# Designing a nanobody against COX assembly mitochondrial protein

A helical surface that mixes leucines with serines and amides poses a chemical problem: a binder must cover the hydrocarbon without burying polar groups unpaired. COX assembly mitochondrial protein from flowering plants (Mesangiospermae) offers such a site to a 115-residue nanobody. All structures and outcomes here are computed, with no assay behind them.

Target sequence: MQAVGSETIPPECERLHSALRECHRRISPGTGREVSCRHLNRGLAQCLVSVACPGEAELVRSLCASGGTSLKRSQCQQAQLSLSICLSSHQN

Starting nanobody: QVQLQESGGGLVQAGGSLRLSCAASGSTVSSASMTWYRQAPGKQREWVATMFNPDVTLYASSVEGRFTLSRDNAKNTVYLQMNSLKPEDTAVYYCNLVRRRERYWGQGTQVTVSS

In silico complex, binder last:
Amino acid sequence: MQAVGSETIPPECERLHSALRECHRRISPGTGREVSCRHLNRGLAQCLVSVACPGEAELVRSLCASGGTSLKRSQCQQAQLSLSICLSSHQN
Amino acid sequence: QVQLQESGGGLVQAGGSLRLSCAASGSTVSSASMTWYRQAPGKQREWVATMFNPDVTLYASSVEGRFTLSRDNAKNTVYLQMNSLKPEDTAVYYCNLVRRRERYWGQGTQVTVSS
Repeated sequence: MQAVGSETIPPECERLHSALRECHRRISPGTGREVSCRHLNRGLAQCLVSVACPGEAELVRSLCASGGTSLKRSQCQQAQLSLSICLSSHQN
Repeated sequence: QVQLQESGGGLVQAGGSLRLSCAASGSTVSSASMTWYRQAPGKQREWVATMFNPDVTLYASSVEGRFTLSRDNAKNTVYLQMNSLKPEDTAVYYCNLVRRRERYWGQGTQVTVSS
């Protein structure tokens, strides 16, 4: 019951997961696949982080939405680090 | 136990490319969260990219579009392809593996991008 992430897909993310797998199936590995399937990868990644780490995901969204001052960039980097730590704790 | 070895760093001109490798032993990369971090002298460690589940990746905004994560299960190795490198990408890059509440780090590999 400890599997969170790669081997257990939350029900709300299943359609995005299926779409990404189909995109990868249709396009050979390489730069072309990465570019062509990027939007599905981003969508699924966003879904997964929102389920596992909703507070940290919201913080990243709010602090990294715009370019800006060195303070804003530092806050964005700190939010991204916090998200990465949270995501890592869900990989038991 | 679990050990990670980064490689592939070096000196490269701005606009160039490098591919970093993170070879794991003692755990499989396909069953773990694989993350790259970087740290420049005098700065805090910065998250770069994370691979969840085969083929699902998330990137920091500063590298998205330029960096690509991939995995080779037969070699138990994760790669970070870094294109269009900039001087601000200069840092020691660390690979991180998380499995069962434990985190494992490599020793890091230096990437230096000259203008």

Numbering runs sequentially along each chain, without an antibody scheme. Every change is to the nanobody, and each variant is compared with the parent sequence, the best design so far.

## CDR2 and its flank

Y59->H replaces a CDR2 tyrosine that has no steady target contact. Introducing it is predicted to lower binding. The complex no longer has a reliable pose. Contacts do not explain this, though the tyrosine may support the nanobody's own structure.

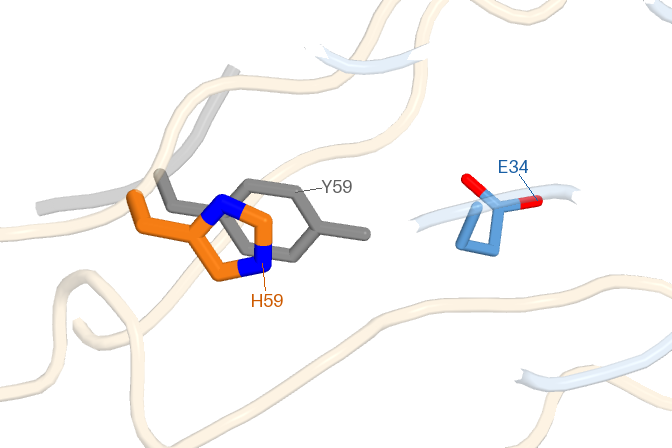
Y59->H is shown with target E34, with the old side chain gray, the new one orange and target residues blue. Only one of the repeated predictions is pictured each time, with dashes for its possible hydrogen bonds; the discussion ignores those that don't recur across predictions.

F52->Y adds a hydroxyl to a CDR2 ring resting on target L87, while Y59->N again replaces the tyrosine. This variant is predicted to bind less tightly than the parent sequence. Y52 keeps L87, packs on target S84 and hydrogen-bonds to its backbone, but nanobody Y37, N53 and V98 each lose a packing contact. N59 makes no steady contact, and given the previous result, it could account for the decline.

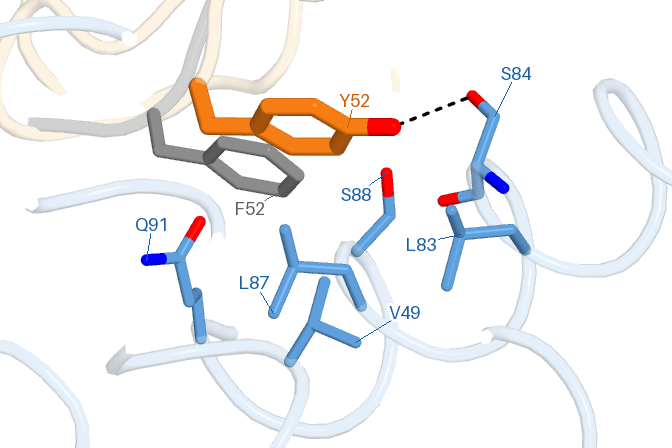
F52->Y is shown with target S84, L87 and their neighbors.

P54->N, D55->E, V56->L and T57->W rewrite a stretch of CDR2. P54 and D55 only graze the target, whereas V56 sits against target L44, A45 and L48, and T57 hydrogen-bonds to target N41. All told, the variant is predicted to bind more weakly. No dependable pose emerges. The larger side chains may crowd the helix, but the four effects cannot be separated.

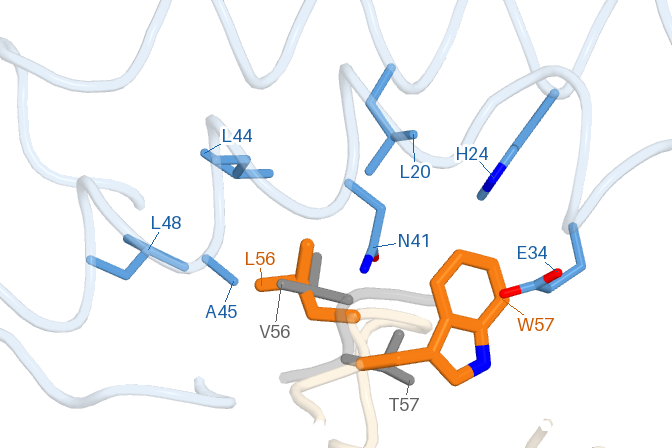
V56->L and T57->W are shown with target N41, L44, A45 and L48.

## CDR1 and CDR3 at the C-terminal helix

T35->H in CDR1 comes with V98->S, R101->N and R103->W in CDR3. T35 has no steady contact, V98 lies against target S88 and Q91, and the arginines brush the target's C-terminal end. The four together: a better binder, by prediction. H35 hydrogen-bonds to S88, S98 still packs there, W103 skims it and N101 has no steady partner. Pairing the serine's hydroxyl plausibly helps, although no single change can take credit. All four carry forward.

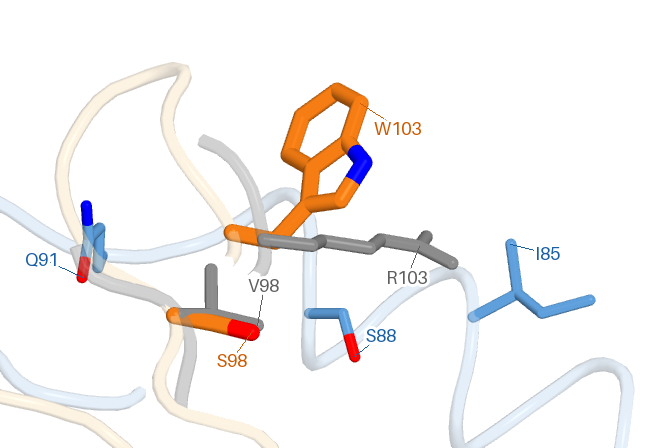
V98->S and R103->W are shown with target I85, S88 and Q91.

R99->S and E102->P alter CDR3, where R99 grazes target Q91 and E102 has no regular partner. Introducing the pair should leave predicted binding intact. Neither new residue holds a contact, suggesting that both positions are peripheral. The parent sequence stays.

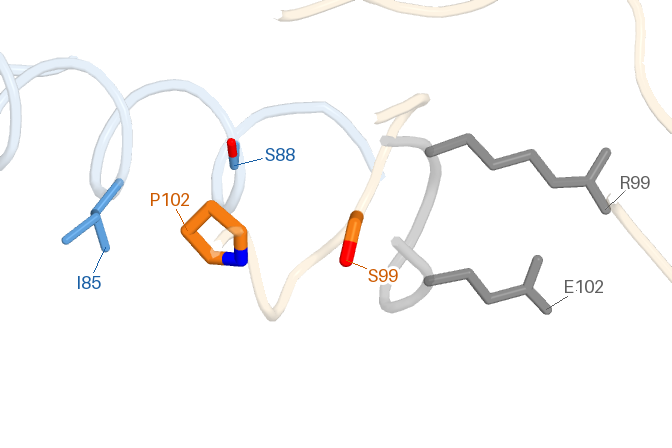
R99->S and E102->P are shown with target I85 and S88, the old binder laid onto the new pose.

## CDR2 at the central helix

T57->I replaces the threonine that hydrogen-bonds to target N41 through both backbone and side chain. Taken alone, this change makes predicted binding far weaker than in the parent sequence. Only the backbone bond survives. Isoleucine is branched like threonine but lacks its hydroxyl, so the likely cost is an amide left without its partner.

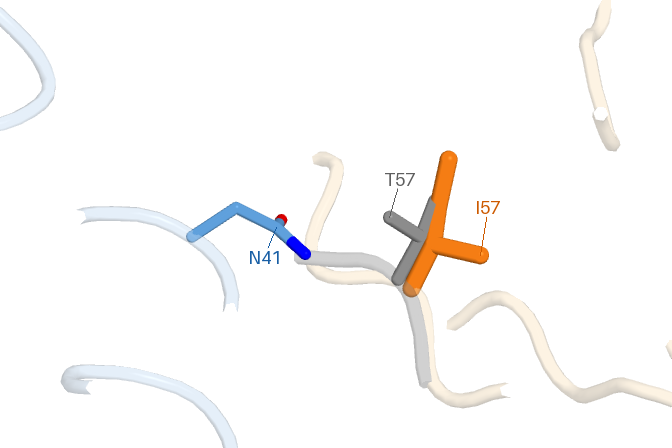
T57->I is shown with target N41.

V56->S puts a hydroxyl against target L44, A45 and L48, and R99->Y replaces an arginine that just reaches target Q91. All told, the variant is expected to bind much more weakly. Its placement on the target becomes uncertain. A small polar residue probably covers this nonpolar patch poorly, though Y99 may contribute.

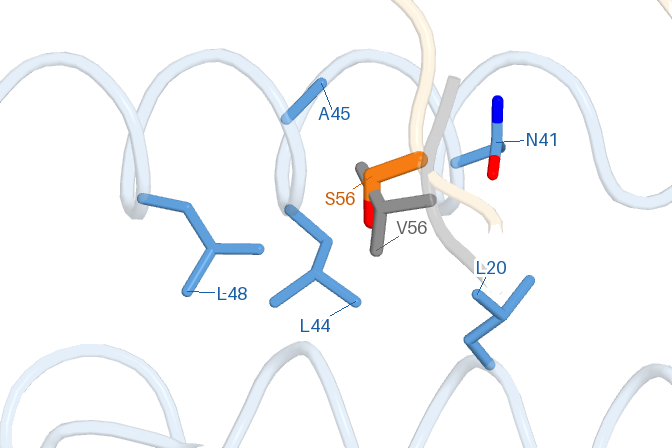
V56->S is shown with target L44, A45, L48 and their neighbors.

N53->E changes a CDR2 residue lying against target G5, and T57->L replaces the partner of target N41. The pair: a worse binder in the prediction. E53 brings negative charge near target E7, while L57 packs on N41 but keeps only the backbone hydrogen bond. Repulsion and the missing hydroxyl are both plausible costs, and a new contact between nanobody L58 and target V49 does not offset them.

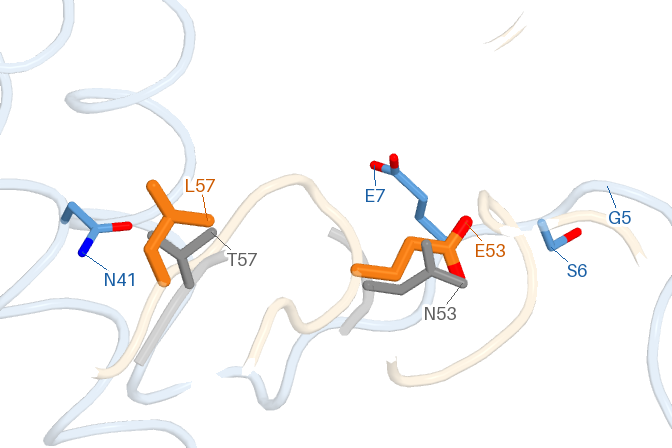
N53->E and T57->L are shown with target G5, S6, E7 and N41.

## Around target Q91 and the N-terminal loop

A32->L, Y59->S, S98->L and E102->S span all three CDRs. A32 and Y59 graze target Q91 and Q80 respectively, S98 rests on target S88, and E102 has no steady contact. Introducing these changes is predicted to lower binding. L32 reaches target N92, while L98 packs on target I85 and S88 and makes a backbone hydrogen bond to N92. Nanobody R100 loses its packing on N92, and neither new serine holds a contact. Replacing Y59 is again a possible cause.

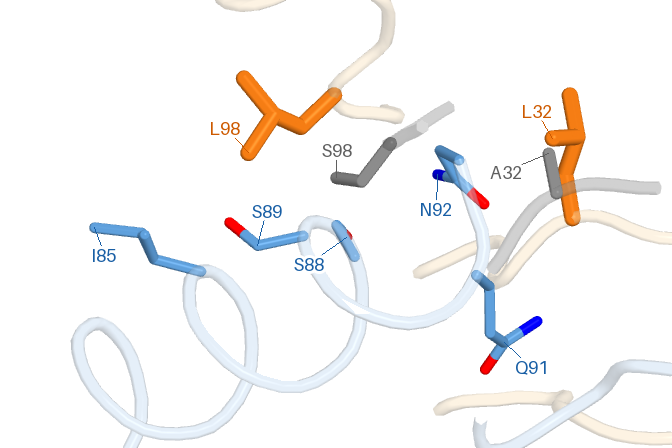
S98->L and A32->L are shown with target I85, S88, Q91 and N92, the old binder laid onto the new pose.

F52->S removes a ring now packed against target V4 and L48, and V56->T makes the residue on target L44, A45 and L48 more polar. This variant is expected to bind far less tightly than the parent sequence. It finds no convincing pose. Threonine preserves valine's shape, so its polarity, the lost ring or both are likely responsible.

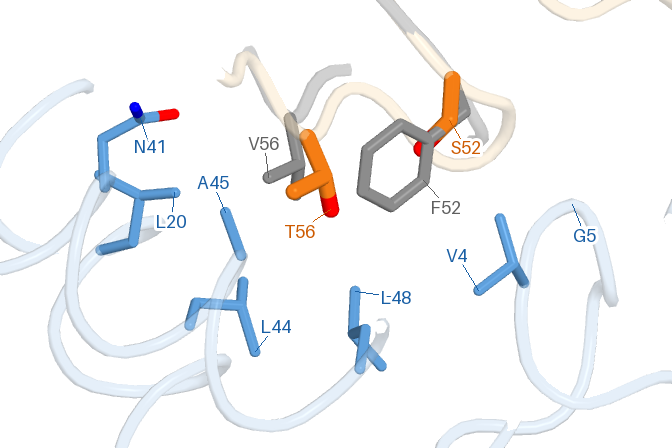
V56->T and F52->S are shown with target V4, L44, A45 and L48, the variant laid onto the earlier design's pose.

S33->T adds a methyl group to a CDR1 serine in marginal contact with target Q91. All told, the variant is computed to bind more strongly. T33 both packs on Q91 and hydrogen-bonds to it, and nanobody H35 gains packing on target S84. The methyl probably fills space while the hydroxyl remains available to the amide. T33 joins the parent sequence.

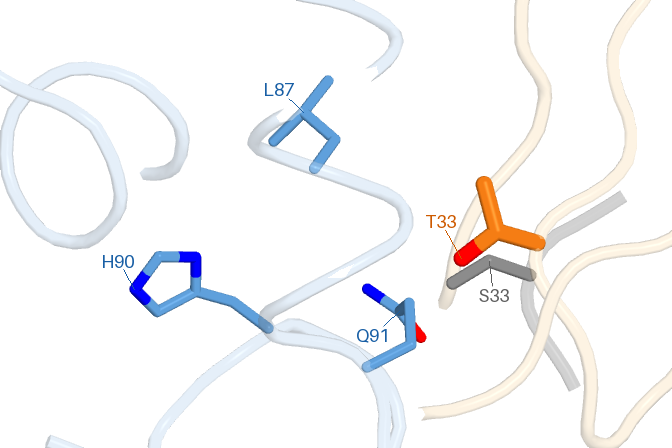
S33->T is shown with target L87, H90 and Q91.

N53->Y replaces an asparagine now only brushing target G5, S6 and L48, and N101->R restores an arginine at a position without steady contact. Together: a better predicted binder. Y53 lies against target E7 and I9, and its backbone hydrogen-bonds to target Q91. R101 has no steady partner, so the ring's coverage of the N-terminal loop is the likelier explanation. Both changes are kept.

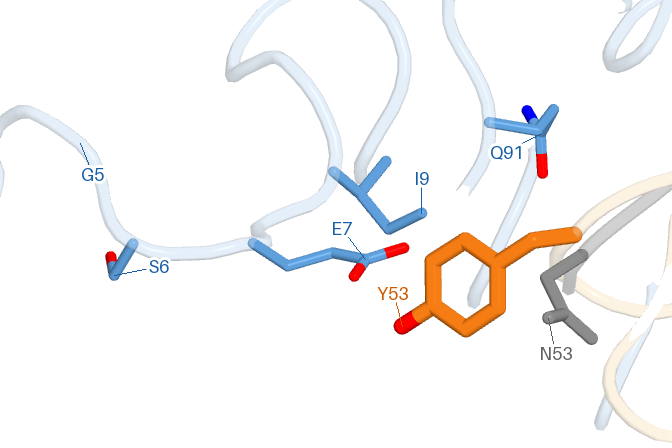
N53->Y is shown with target E7, I9, Q91 and their neighbors.

R99->K keeps the charge of a residue that now packs on target N92. Introducing it is expected to leave binding intact. K99 makes no steady contact, and nanobody F52 and Y53 lose their contacts with target Q91, which suggests that these are dispensable. The parent sequence retains R99.

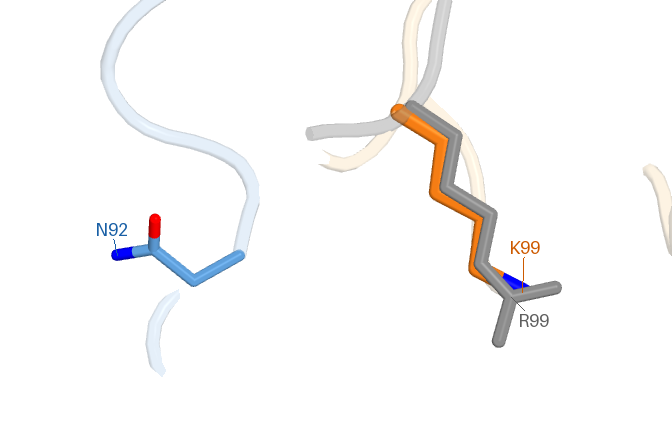
R99->K is shown with target N92.

## The leucine patch and its rim

S31->N, H35->F, V56->P and R99->P come together. S31 grazes target N92, R99 packs on it, H35 contacts target S84 and S88, and V56 covers target L44, A45 and L48. The variant is predicted to bind about as tightly as the parent sequence. In a shifted pose, P56 keeps the patch and adds target N41, suggesting that another compact nonpolar residue can serve. F35 packs on target S84, L87 and S88 without histidine's hydrogen bond, P99 meets S88, and N31 skims target E7. Gains and losses may cancel, and none of the changes is kept.

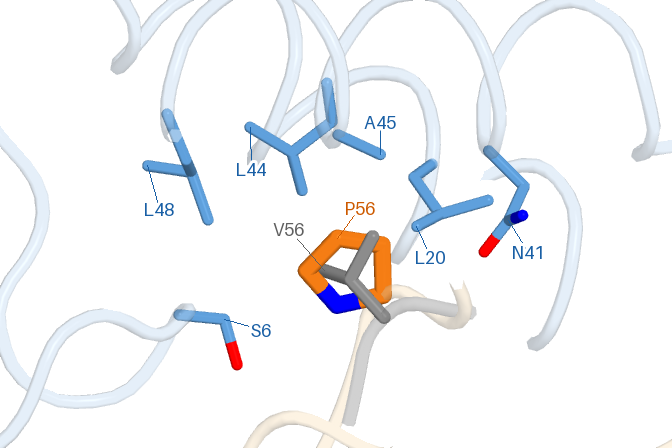
V56->P is shown with target N41, L44, A45 and L48.

V56->F puts an aromatic ring where valine meets target L44, A45 and L48. All told, the variant is predicted to bind much more weakly. No reliable pose remains. Phenylalanine is nonpolar too, so the patch apparently limits size as well as polarity.

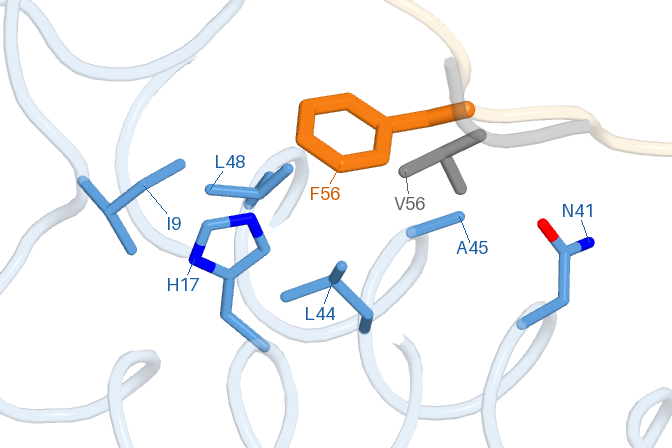
V56->F is shown with target L44, A45, L48 and their neighbors.

S31->L and T33->N in CDR1 accompany P54->Y and L58->I in CDR2. T33 packs on target Q91 and P54 on target I9 and H17, while S31 and L58 make only glancing contacts. The combination: a far worse binder, as modelled. Y54 keeps proline's partners and hydrogen-bonds to the target backbone from E7 to I9. N33 keeps Q91 and bonds to the backbone of target L87, L31 grazes Q91, and I58 packs on target A45. Nanobody H35 and F52 lose some packing, however. Removing proline may loosen CDR2, but the contacts leave the size of the drop unexplained.

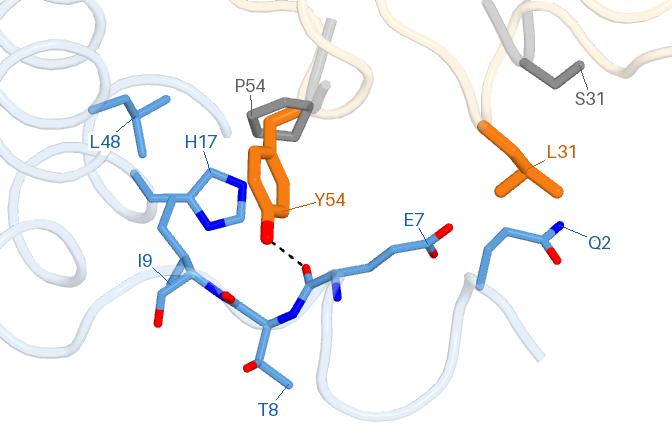
P54->Y and S31->L are shown with target E7, T8, I9 and H17.

Y53->D replaces the ring lying on target E7 and I9 with a short acid. Introducing it is predicted to lower binding. D53 packs only on target G5, and nanobody F52 loses target A45 and Q91. This single change supports a role for the tyrosine, although lost coverage and added charge near E7 could both matter.

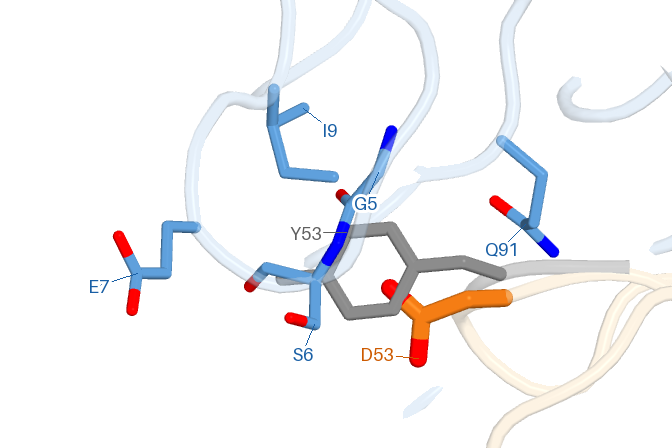
Y53->D is shown with target G5, E7 and I9.

F52->S removes the ring now spanning target A45, L48, L87 and Q91, while L58->W enlarges a residue at the edge of that surface. This variant is computed to bind far less tightly than the parent sequence. S52 merely brushes Q91, and W58 covers target A45, L48, V49 and L87. A ring supplied from position 58 apparently cannot replace F52, though tryptophan may carry its own cost.

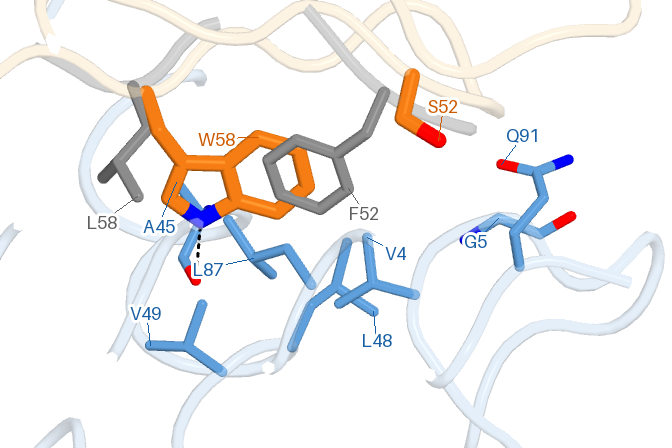
F52->S and L58->W are shown with target A45, L48, V49, L87 and Q91.

## The CDR3 edge

W103->I replaces a tryptophan resting on target S88. All told, the variant is predicted to bind no differently. I103 holds no contact, and nanobody F52 and Y53 give up a few of theirs. The large ring seems optional, and the parent sequence is unchanged.

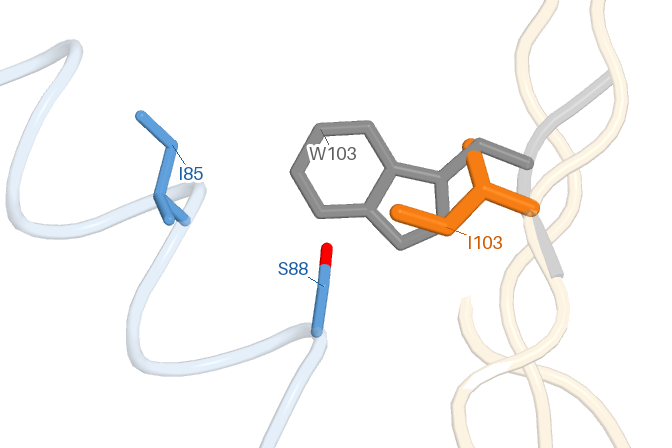
W103->I is shown with target I85 and S88.

## What the target wants

The best design carries S33->T, T35->H, N53->Y, V98->S and R103->W, with R101 back as it began. It has a confidently modelled interface and is predicted to bind far better than the starting nanobody.

Final nanobody: QVQLQESGGGLVQAGGSLRLSCAASGSTVSSATMHWYRQAPGKQREWVATMFYPDVTLYASSVEGRFTLSRDNAKNTVYLQMNSLKPEDTAVYYCNLSRRREWYWGQGTQVTVSS

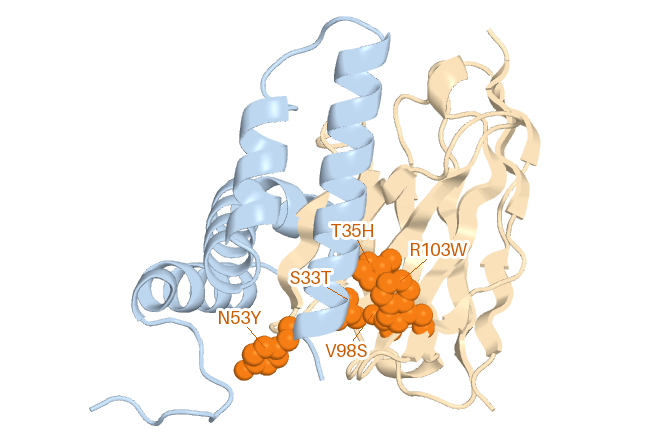
The whole final complex is shown with the target pale blue, the binder pale orange and side chains that differ from the start as orange spheres.

The predictions favor an interface centered on nanobody CDR2. Position 56 needs a compact nonpolar side chain against target L44, A45 and L48, and position 57 a threonine to pair with target N41. Phenylalanine suits position 52, between the target's helices, and tyrosine suits position 53, over target E7 and I9.

Along the target's C-terminal helix, the favored nanobody residues are T33 against Q91, and H35 and S98 as hydrogen-bond partners for S88, though the latter two are never tested alone. Framework Y37 and W47 cover target S84, and nanobody E64 forms a salt bridge with target R42, but no variant probes them. Nanobody positions 99 and 101 to 103 appear more tolerant.

The predictions argue against bulky or polar residues at nanobody position 56, a purely nonpolar one at 57, serine at 52 and acids at 53. They also favor keeping P54 and Y59, since every variant replacing either fares worse, even though Y59 hardly meets the target.